Side-chain preferences of an antibody Fv against a DUF2442 protein

A helical tryptophan, with a proline close by on either side, marks this site on a DUF2442 domain-containing protein from the Terrabacteria group. The binder was an antibody Fv. All structures and outcomes here were computed, and none was checked by experiment.

Target sequence: MLIQDVSTDDDTLTVDLSDGRSIAAPLAWYPRLWHGTPDERSRWRLIGSGQGIHWPDLDEDISLEGLILGRPSNESQKSLNRWLSARSHSASS

Starting Fv: VH: QVQLVQSGAEVKKPGASVKVSCKGSGYTFTDYFMHWVRQAPGQRLEWIGEIFIFFGLWKYNQKFKGRVTLTVDISASTAYMELSSLRSEDTAVYYCARSSVAEFIKDDIWGQGTLVTVSS VL: DVVMTQSPLSLPVTPGEPASISCRSSQSLLKSNGTNGLNWYLQKPGQSPQLLIYGASNRASGVPDRFSGSGSGTDFTLKISRVEAEDVGVYYCMQSYQSPRTFGQGTKVEIK

In silico complex, binder last:
Amino acid sequence: MLIQDVSTDDDTLTVDLSDGRSIAAPLAWYPRLWHGTPDERSRWRLIGSGQGIHWPDLDEDISLEGLILGRPSNESQKSLNRWLSARSHSASS
Amino acid sequence: QVQLVQSGAEVKKPGASVKVSCKGSGYTFTDYFMHWVRQAPGQRLEWIGEIFIFFGLWKYNQKFKGRVTLTVDISASTAYMELSSLRSEDTAVYYCARSSVAEFIKDDIWGQGTLVTVSS
Amino acid sequence: DVVMTQSPLSLPVTPGEPASISCRSSQSLLKSNGTNGLNWYLQKPGQSPQLLIYGASNRASGVPDRFSGSGSGTDFTLKISRVEAEDVGVYYCMQSYQSPRTFGQGTKVEIK
């Protein structure tokens, strides 16, 4: 069972699977996606032979296993704040 | 028993600020959104904003542009809504409501409401 | 903002009879995953709002099965199969498809 497609709206991350099912997770579980723009969230690619998703503009990875098990981000508030500060200063990213 | 208990009624003058508290009990406070909704006399419900407690992620109704701040004190299991630069049209009952983070908005528990009166 | 329009705005009913309330949105509330961002609430006189229906058709916990929701896209309906005296109050729909969340005008249901 592999990831085939990924979409987001303002509230939901939706992942389509190779067996025809879809998994929806709250966007709020993934703070970097929550803070990302629709364009940044739309630019994703598969990693781990279809077992993971990477968003290069947000430097965020989500595993299929974590989605199936309902696991939110492990990111600490300190790490999130550091990332937010860096992206607000970045003219080159 | 799951409940949300809000702070008492407030009377304010135009230009002042108000901070309404909403204390949750009987559940894991950090697992939910807290939504804030108000209702002016005889008017429809109006969404103010939401905050996901665990990560402090907020989203505000742009109508309140810069006047609203949602915060949390996790150790006190309490959410706060602060509205600044008050006007007479801000007179309303203010509600907090928890909501699940699942794929649906499920605001199954509401606070009792806090009347804020803004009078000159 | 998504505009939510309810009909009727006032609905006098006789206990034991069915009631139906319409809610229309200015744009589709249908998400790509096939669900609709539409909730129904009842605000009884002097009380906080209470959730009745979420996701257009799912009853919230503790809500009697005489309440049902239907519809998709832009047109939604709340039905009460047999109105009871305790069902009086103002019914609101709300869209949760996009920010800001917006409510309909309300439908006041009262016993005639």

Numbering is sequential along each chain and follows no antibody scheme. In the starting model, heavy-chain F33, F52, F55, L57 and K59 gathered around target A28, W29, P31 and W34, while CDR-H3 reached target A24, P26 and W29. Target D11 formed a salt bridge with light-chain R101 but also lay near the like charge of heavy-chain E50. Each round was built on, and compared with, the working design, meaning the best one so far.

Round 1 changed light-chain K to G at position 31, in CDR-L1, and scored below the starting design. The lysine had only grazed target D9 and T12, and the variant could not be placed reliably. Losing a positive charge near an aspartate, or loosening the loop with glycine, may have been responsible.

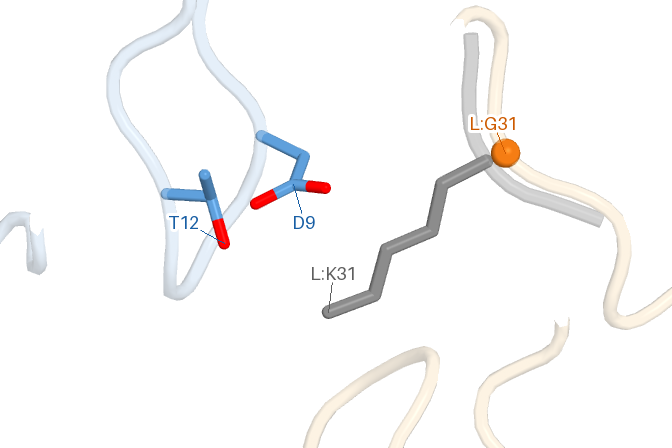
Light-chain K to G at position 31 is overlaid on the earlier pose, with the old side chain gray, the new residue orange, and target D9 and T12 blue. Throughout, dashed lines are the polar contacts of just the one model drawn; the text counts only contacts that most of the models share.

Round 2 combined heavy-chain V to D at position 101 with A to R at position 102, both in CDR-H3, and gave a poorer predicted binder. The valine had rested against target P26 and W29, while the alanine just brushed P26. No dependable pose emerged. A carboxylate is a plausible misfit against those rings, but the two edits could not be judged separately.

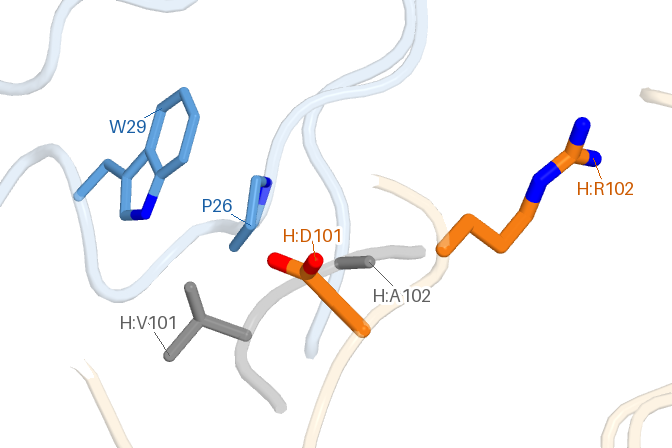
Heavy-chain V to D at position 101 and A to R at position 102 are overlaid on the earlier pose beside target P26 and W29.

In round 3, heavy-chain W to F at position 58, in CDR-H2, scored about level with the working design and was not kept. The tryptophan had made only glancing contact with target W34, so a smaller ring probably had little to lose, although the variant's placement was uncertain.

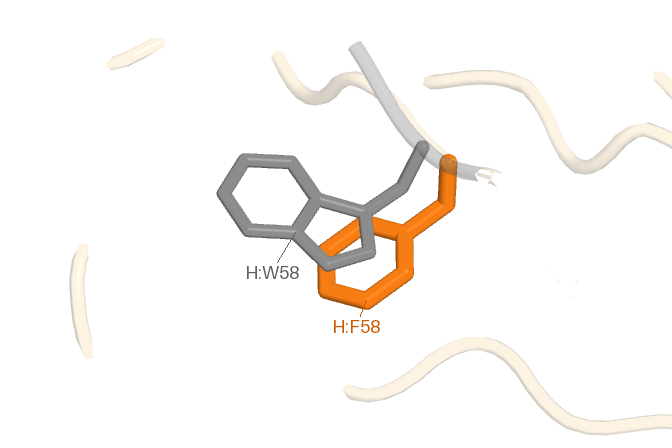
Heavy-chain W to F at position 58 is shown with no target residue near enough to draw.

Round 4, heavy-chain F to N at position 55 in CDR-H2, was predicted to diminish binding. The phenylalanine had lain against target W29, P31 and S73, spanning the helix and a loop. The new contacts could not be trusted, but a small polar amide would be a weak substitute for a broad ring against tryptophan and proline.

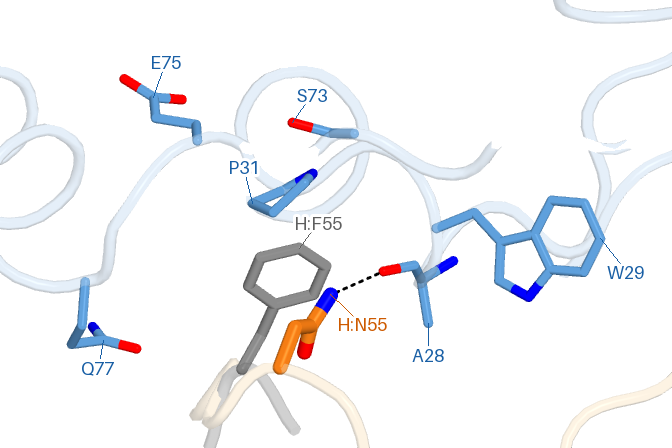
Heavy-chain F to N at position 55 appears with target A28, W29, P31, S73, E75 and Q77.

Round 5 changed heavy-chain F to M at position 33, in CDR-H1, and underperformed in silico. The ring had packed against target A28 and W34, and the methionine variant had no reliable pose. Since methionine is also nonpolar, hydrophobicity alone seemed insufficient here.

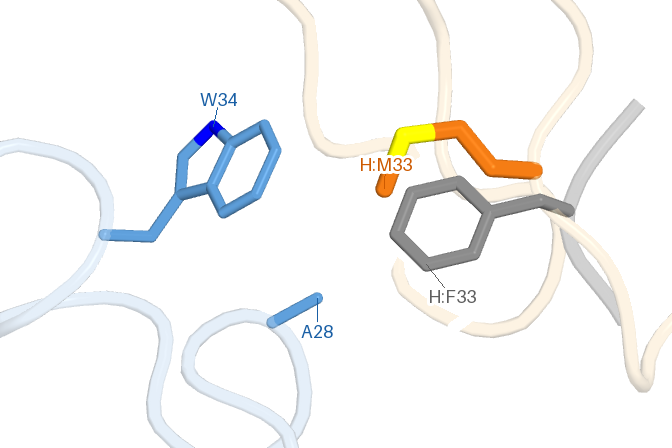
Heavy-chain F to M at position 33 appears beside target A28 and W34.

Round 6 tried heavy-chain F to I at position 33, which was computed to be unfavorable. Again the model left the binding geometry unresolved. Isoleucine is shorter and branched near the backbone, so it may have been unable to cover target A28 and W34 as the flat ring had.

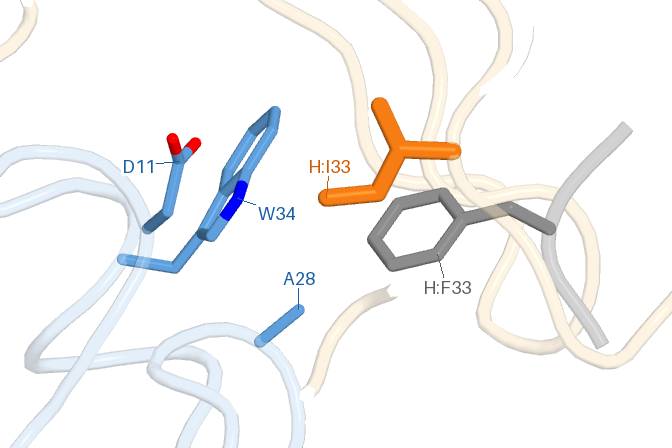
Heavy-chain F to I at position 33 is drawn with target D11, A28 and W34.

Round 7 paired heavy-chain F to E at position 33 with E to L at position 103, in CDR-H3, and scored below the working design. The original glutamate had leaned on target A24, and the phenylalanine on target A28 and W34. Neither replacement could be located with confidence. The result fitted the earlier losses of this ring, though the leucine's share remained unknown.

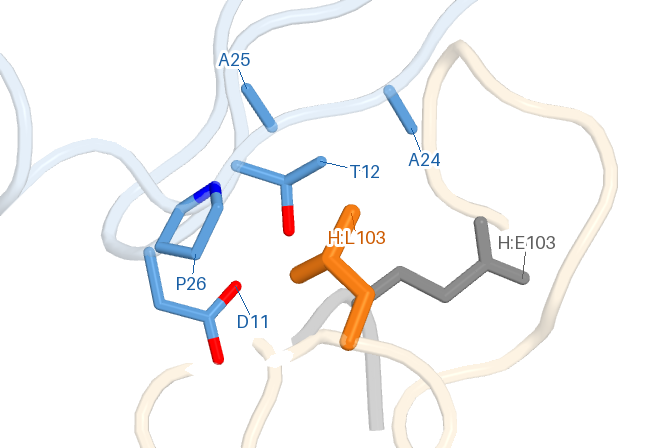
Heavy-chain E to L at position 103 is drawn with target D11, T12, A24, A25 and P26.

In round 8, light-chain S to E at position 96, in CDR-L3, left predicted binding essentially unchanged. Both side chains merely skimmed target D11, perhaps too loosely for the added negative charge to matter. The starting sequence remained the working design.

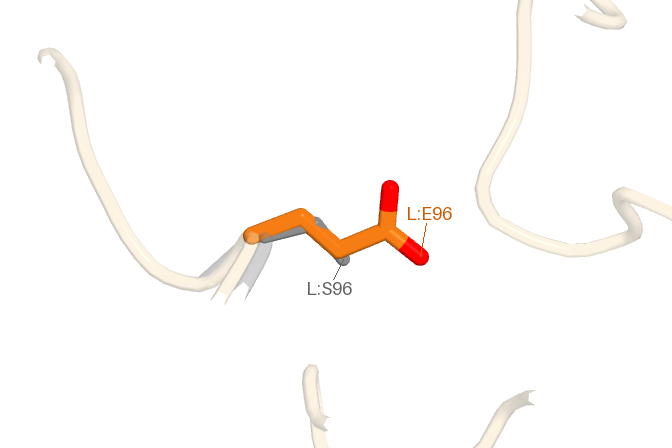
Light-chain S to E at position 96 is shown with no target residue in drawing range.

Round 9 changed heavy-chain V to L at position 101 and produced a poorer predicted binder. Valine had fitted against target P26 and W29, whereas the leucine variant gave no trustworthy pose. The edit preserved nonpolar character, which suggested that the extra length or different branching was the problem.

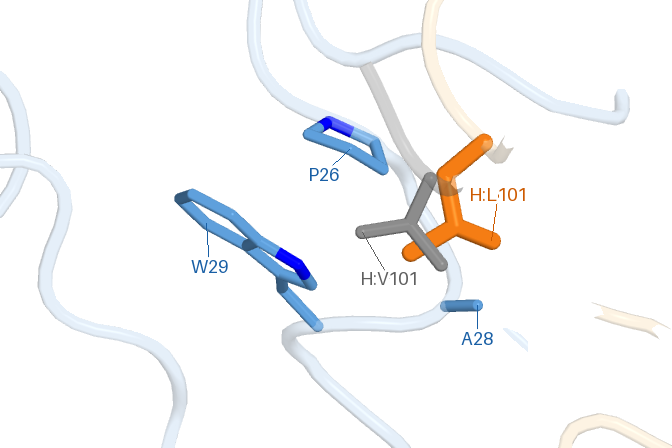
Heavy-chain V to L at position 101 appears with target P26, A28 and W29.

Round 10 changed heavy-chain V to P at position 101 and produced a better predicted binder. Proline kept the packing against target P26 but gave up that against W29, so added contact did not explain the gain. Its compact ring restricts the backbone and may have held CDR-H3 in a suitable shape. The edit was carried forward.

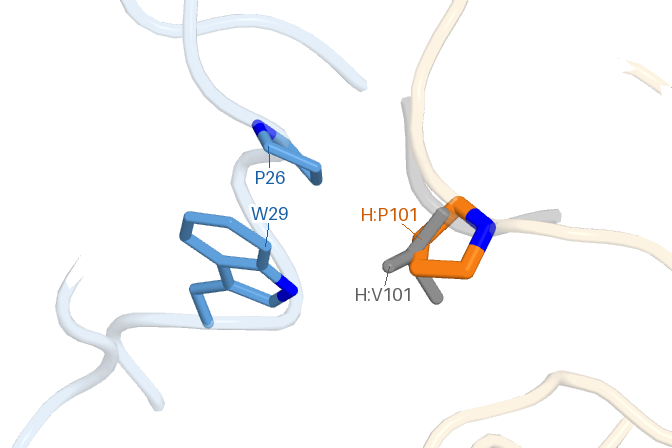
Heavy-chain V to P at position 101 appears with target P26 and W29.

Round 11, heavy-chain F to K at position 54 in CDR-H2, was predicted to boost binding. The phenylalanine had only brushed target Q77. Lysine lightly touched target P72 and S73 as well, and heavy-chain L57 gained packing against target H35. A flexible, charged side chain may have suited this edge of the site better than a largely unused hydrophobic ring. The lysine joined the working design.

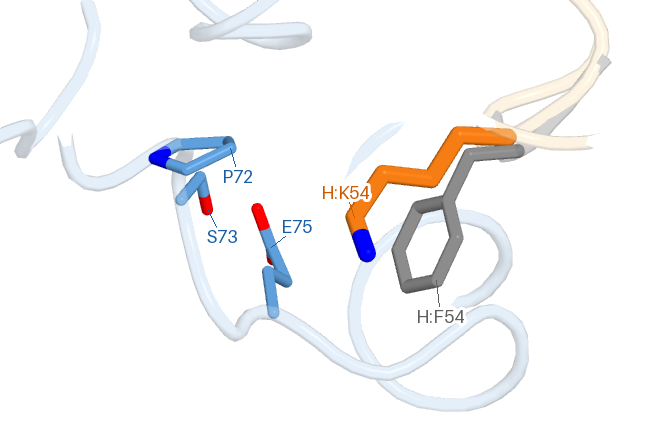
Heavy-chain F to K at position 54 is shown near target P72, S73 and E75.

In round 12, heavy-chain F to H at position 55 scored far below the working design. The phenyl ring's fit against target W29, P31 and S73 gave way to an uncertain pose. Histidine is aromatic but smaller and more polar, so together with the asparagine result it pointed to a need for a large nonpolar face.

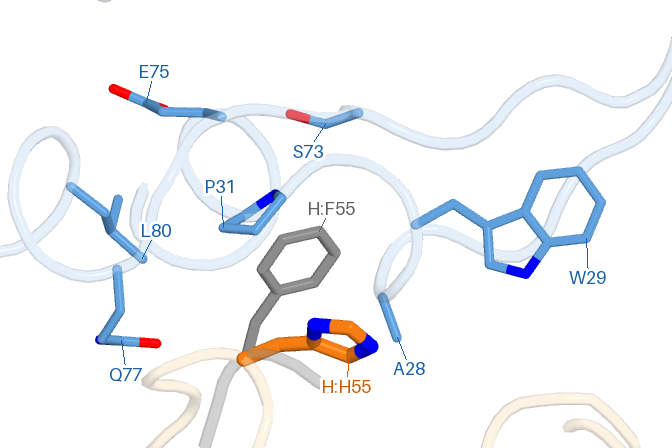
Heavy-chain F to H at position 55 is shown among target residues including W29, P31 and S73.

Round 13 changed heavy-chain A to K at position 102 and made little computed difference. Where alanine had grazed target P26, lysine lay against target W29, and heavy-chain E103 gained a hydrogen bond to target T12. The cost of ordering a long side chain may have offset these contacts. The working design kept its alanine.

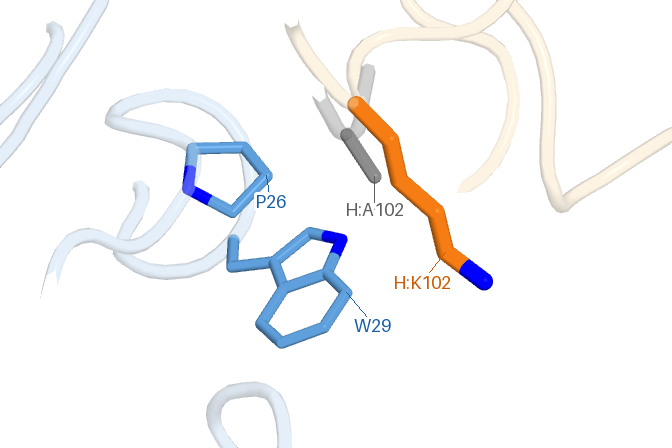
Heavy-chain A to K at position 102 is drawn beside target P26 and W29.

Round 14, heavy-chain F to Y at position 52 in CDR-H2, was computed to be strongly unfavorable. Both rings packed against target A28 and W29, while heavy-chain F33 lost its contact with target W34. The contacts alone did not account for so large a drop. One possibility was that the added hydroxyl became buried without a hydrogen-bond partner.

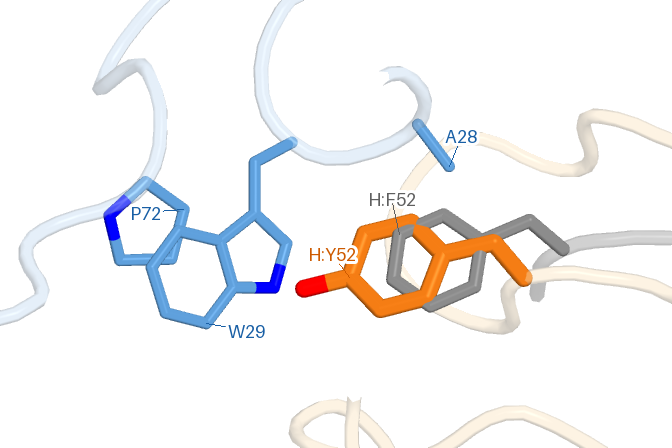
Heavy-chain F to Y at position 52 is drawn with target A28, W29 and P72.

Round 15 combined heavy-chain W to I at position 58 with S to H at position 100, in CDR-H3, and outperformed the working design in silico by a wide margin. Isoleucine grazed target W34 as the tryptophan had. Histidine just reached target W29, whereas serine had made no steady contact. Heavy-chain F33 again lost its packing against target W34, so that loss was unlikely to explain round 14 by itself. The histidine may have helped shape the loop beside target W29, but such light contacts left the gain largely unexplained, and neither edit was tested alone. Both were carried forward.

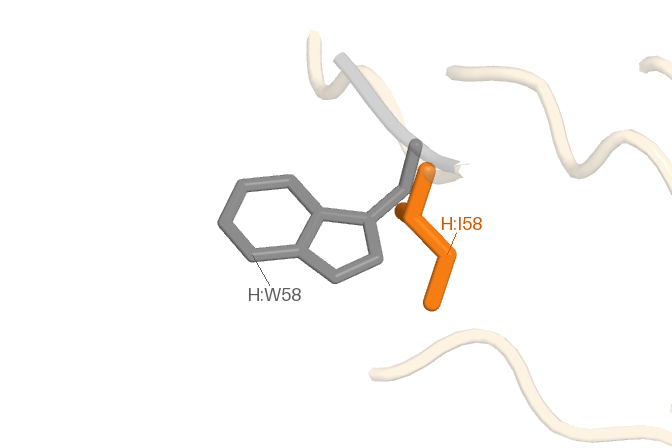
Heavy-chain W to I at position 58 is shown with no target residue close enough to include.

In round 16, heavy-chain H to I at position 100 was predicted to diminish binding sharply. Isoleucine lost the light touch on target W29, and heavy-chain K54 lost the packing it had by then made against target P72. Heavy-chain K59 gained a hydrogen bond to the backbone of target D10, but heavy-chain E50 came back near the like charge of target D11. These scattered changes suggested that heavy-chain position 100 influenced how the whole Fv sat. The histidine stayed.

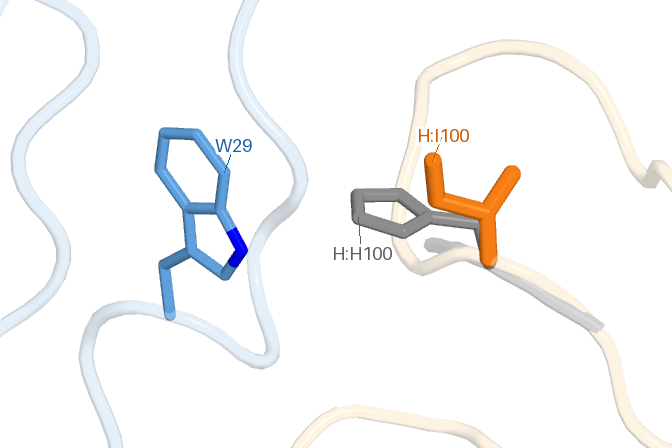
Heavy-chain H to I at position 100 appears beside target W29.

The best design overall came from round 15 and carried heavy-chain K54, I58, H100 and P101, with the light chain unchanged. It scored far above the start, and its interface was modelled with confidence.

Final Fv: VH: QVQLVQSGAEVKKPGASVKVSCKGSGYTFTDYFMHWVRQAPGQRLEWIGEIFIKFGLIKYNQKFKGRVTLTVDISASTAYMELSSLRSEDTAVYYCARSHPAEFIKDDIWGQGTLVTVSS VL: DVVMTQSPLSLPVTPGEPASISCRSSQSLLKSNGTNGLNWYLQKPGQSPQLLIYGASNRASGVPDRFSGSGSGTDFTLKISRVEAEDVGVYYCMQSYQSPRTFGQGTKVEIK

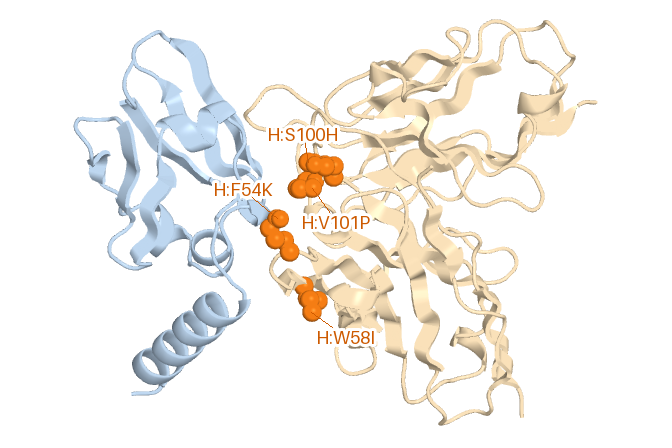
The whole final complex is shown with the target pale blue, the binder pale orange, and side chains that differ from the start as orange spheres.

Against this target, the predictions favored a mostly nonpolar cover for target A28, W29, P31 and W34, carried by heavy-chain F33, F52, F55 and L57, with heavy-chain K59 also resting on target W34. Phenylalanine scored above every replacement tried at heavy-chain positions 33, 52 and 55, while positions 57 and 59 went untested. Around that core, the models preferred a compact proline at heavy-chain 101 against target P26, lysine at heavy-chain 54 by target P72, and histidine at heavy-chain 100, which arrived together with isoleucine at 58.

On the heavy chain, the predictions argued against nonaromatic side chains at 33, an added hydroxyl at 52, smaller polar residues at 55, isoleucine at 100, and leucine or possibly an acid at 101. On the light chain, they favored keeping lysine over glycine at 31.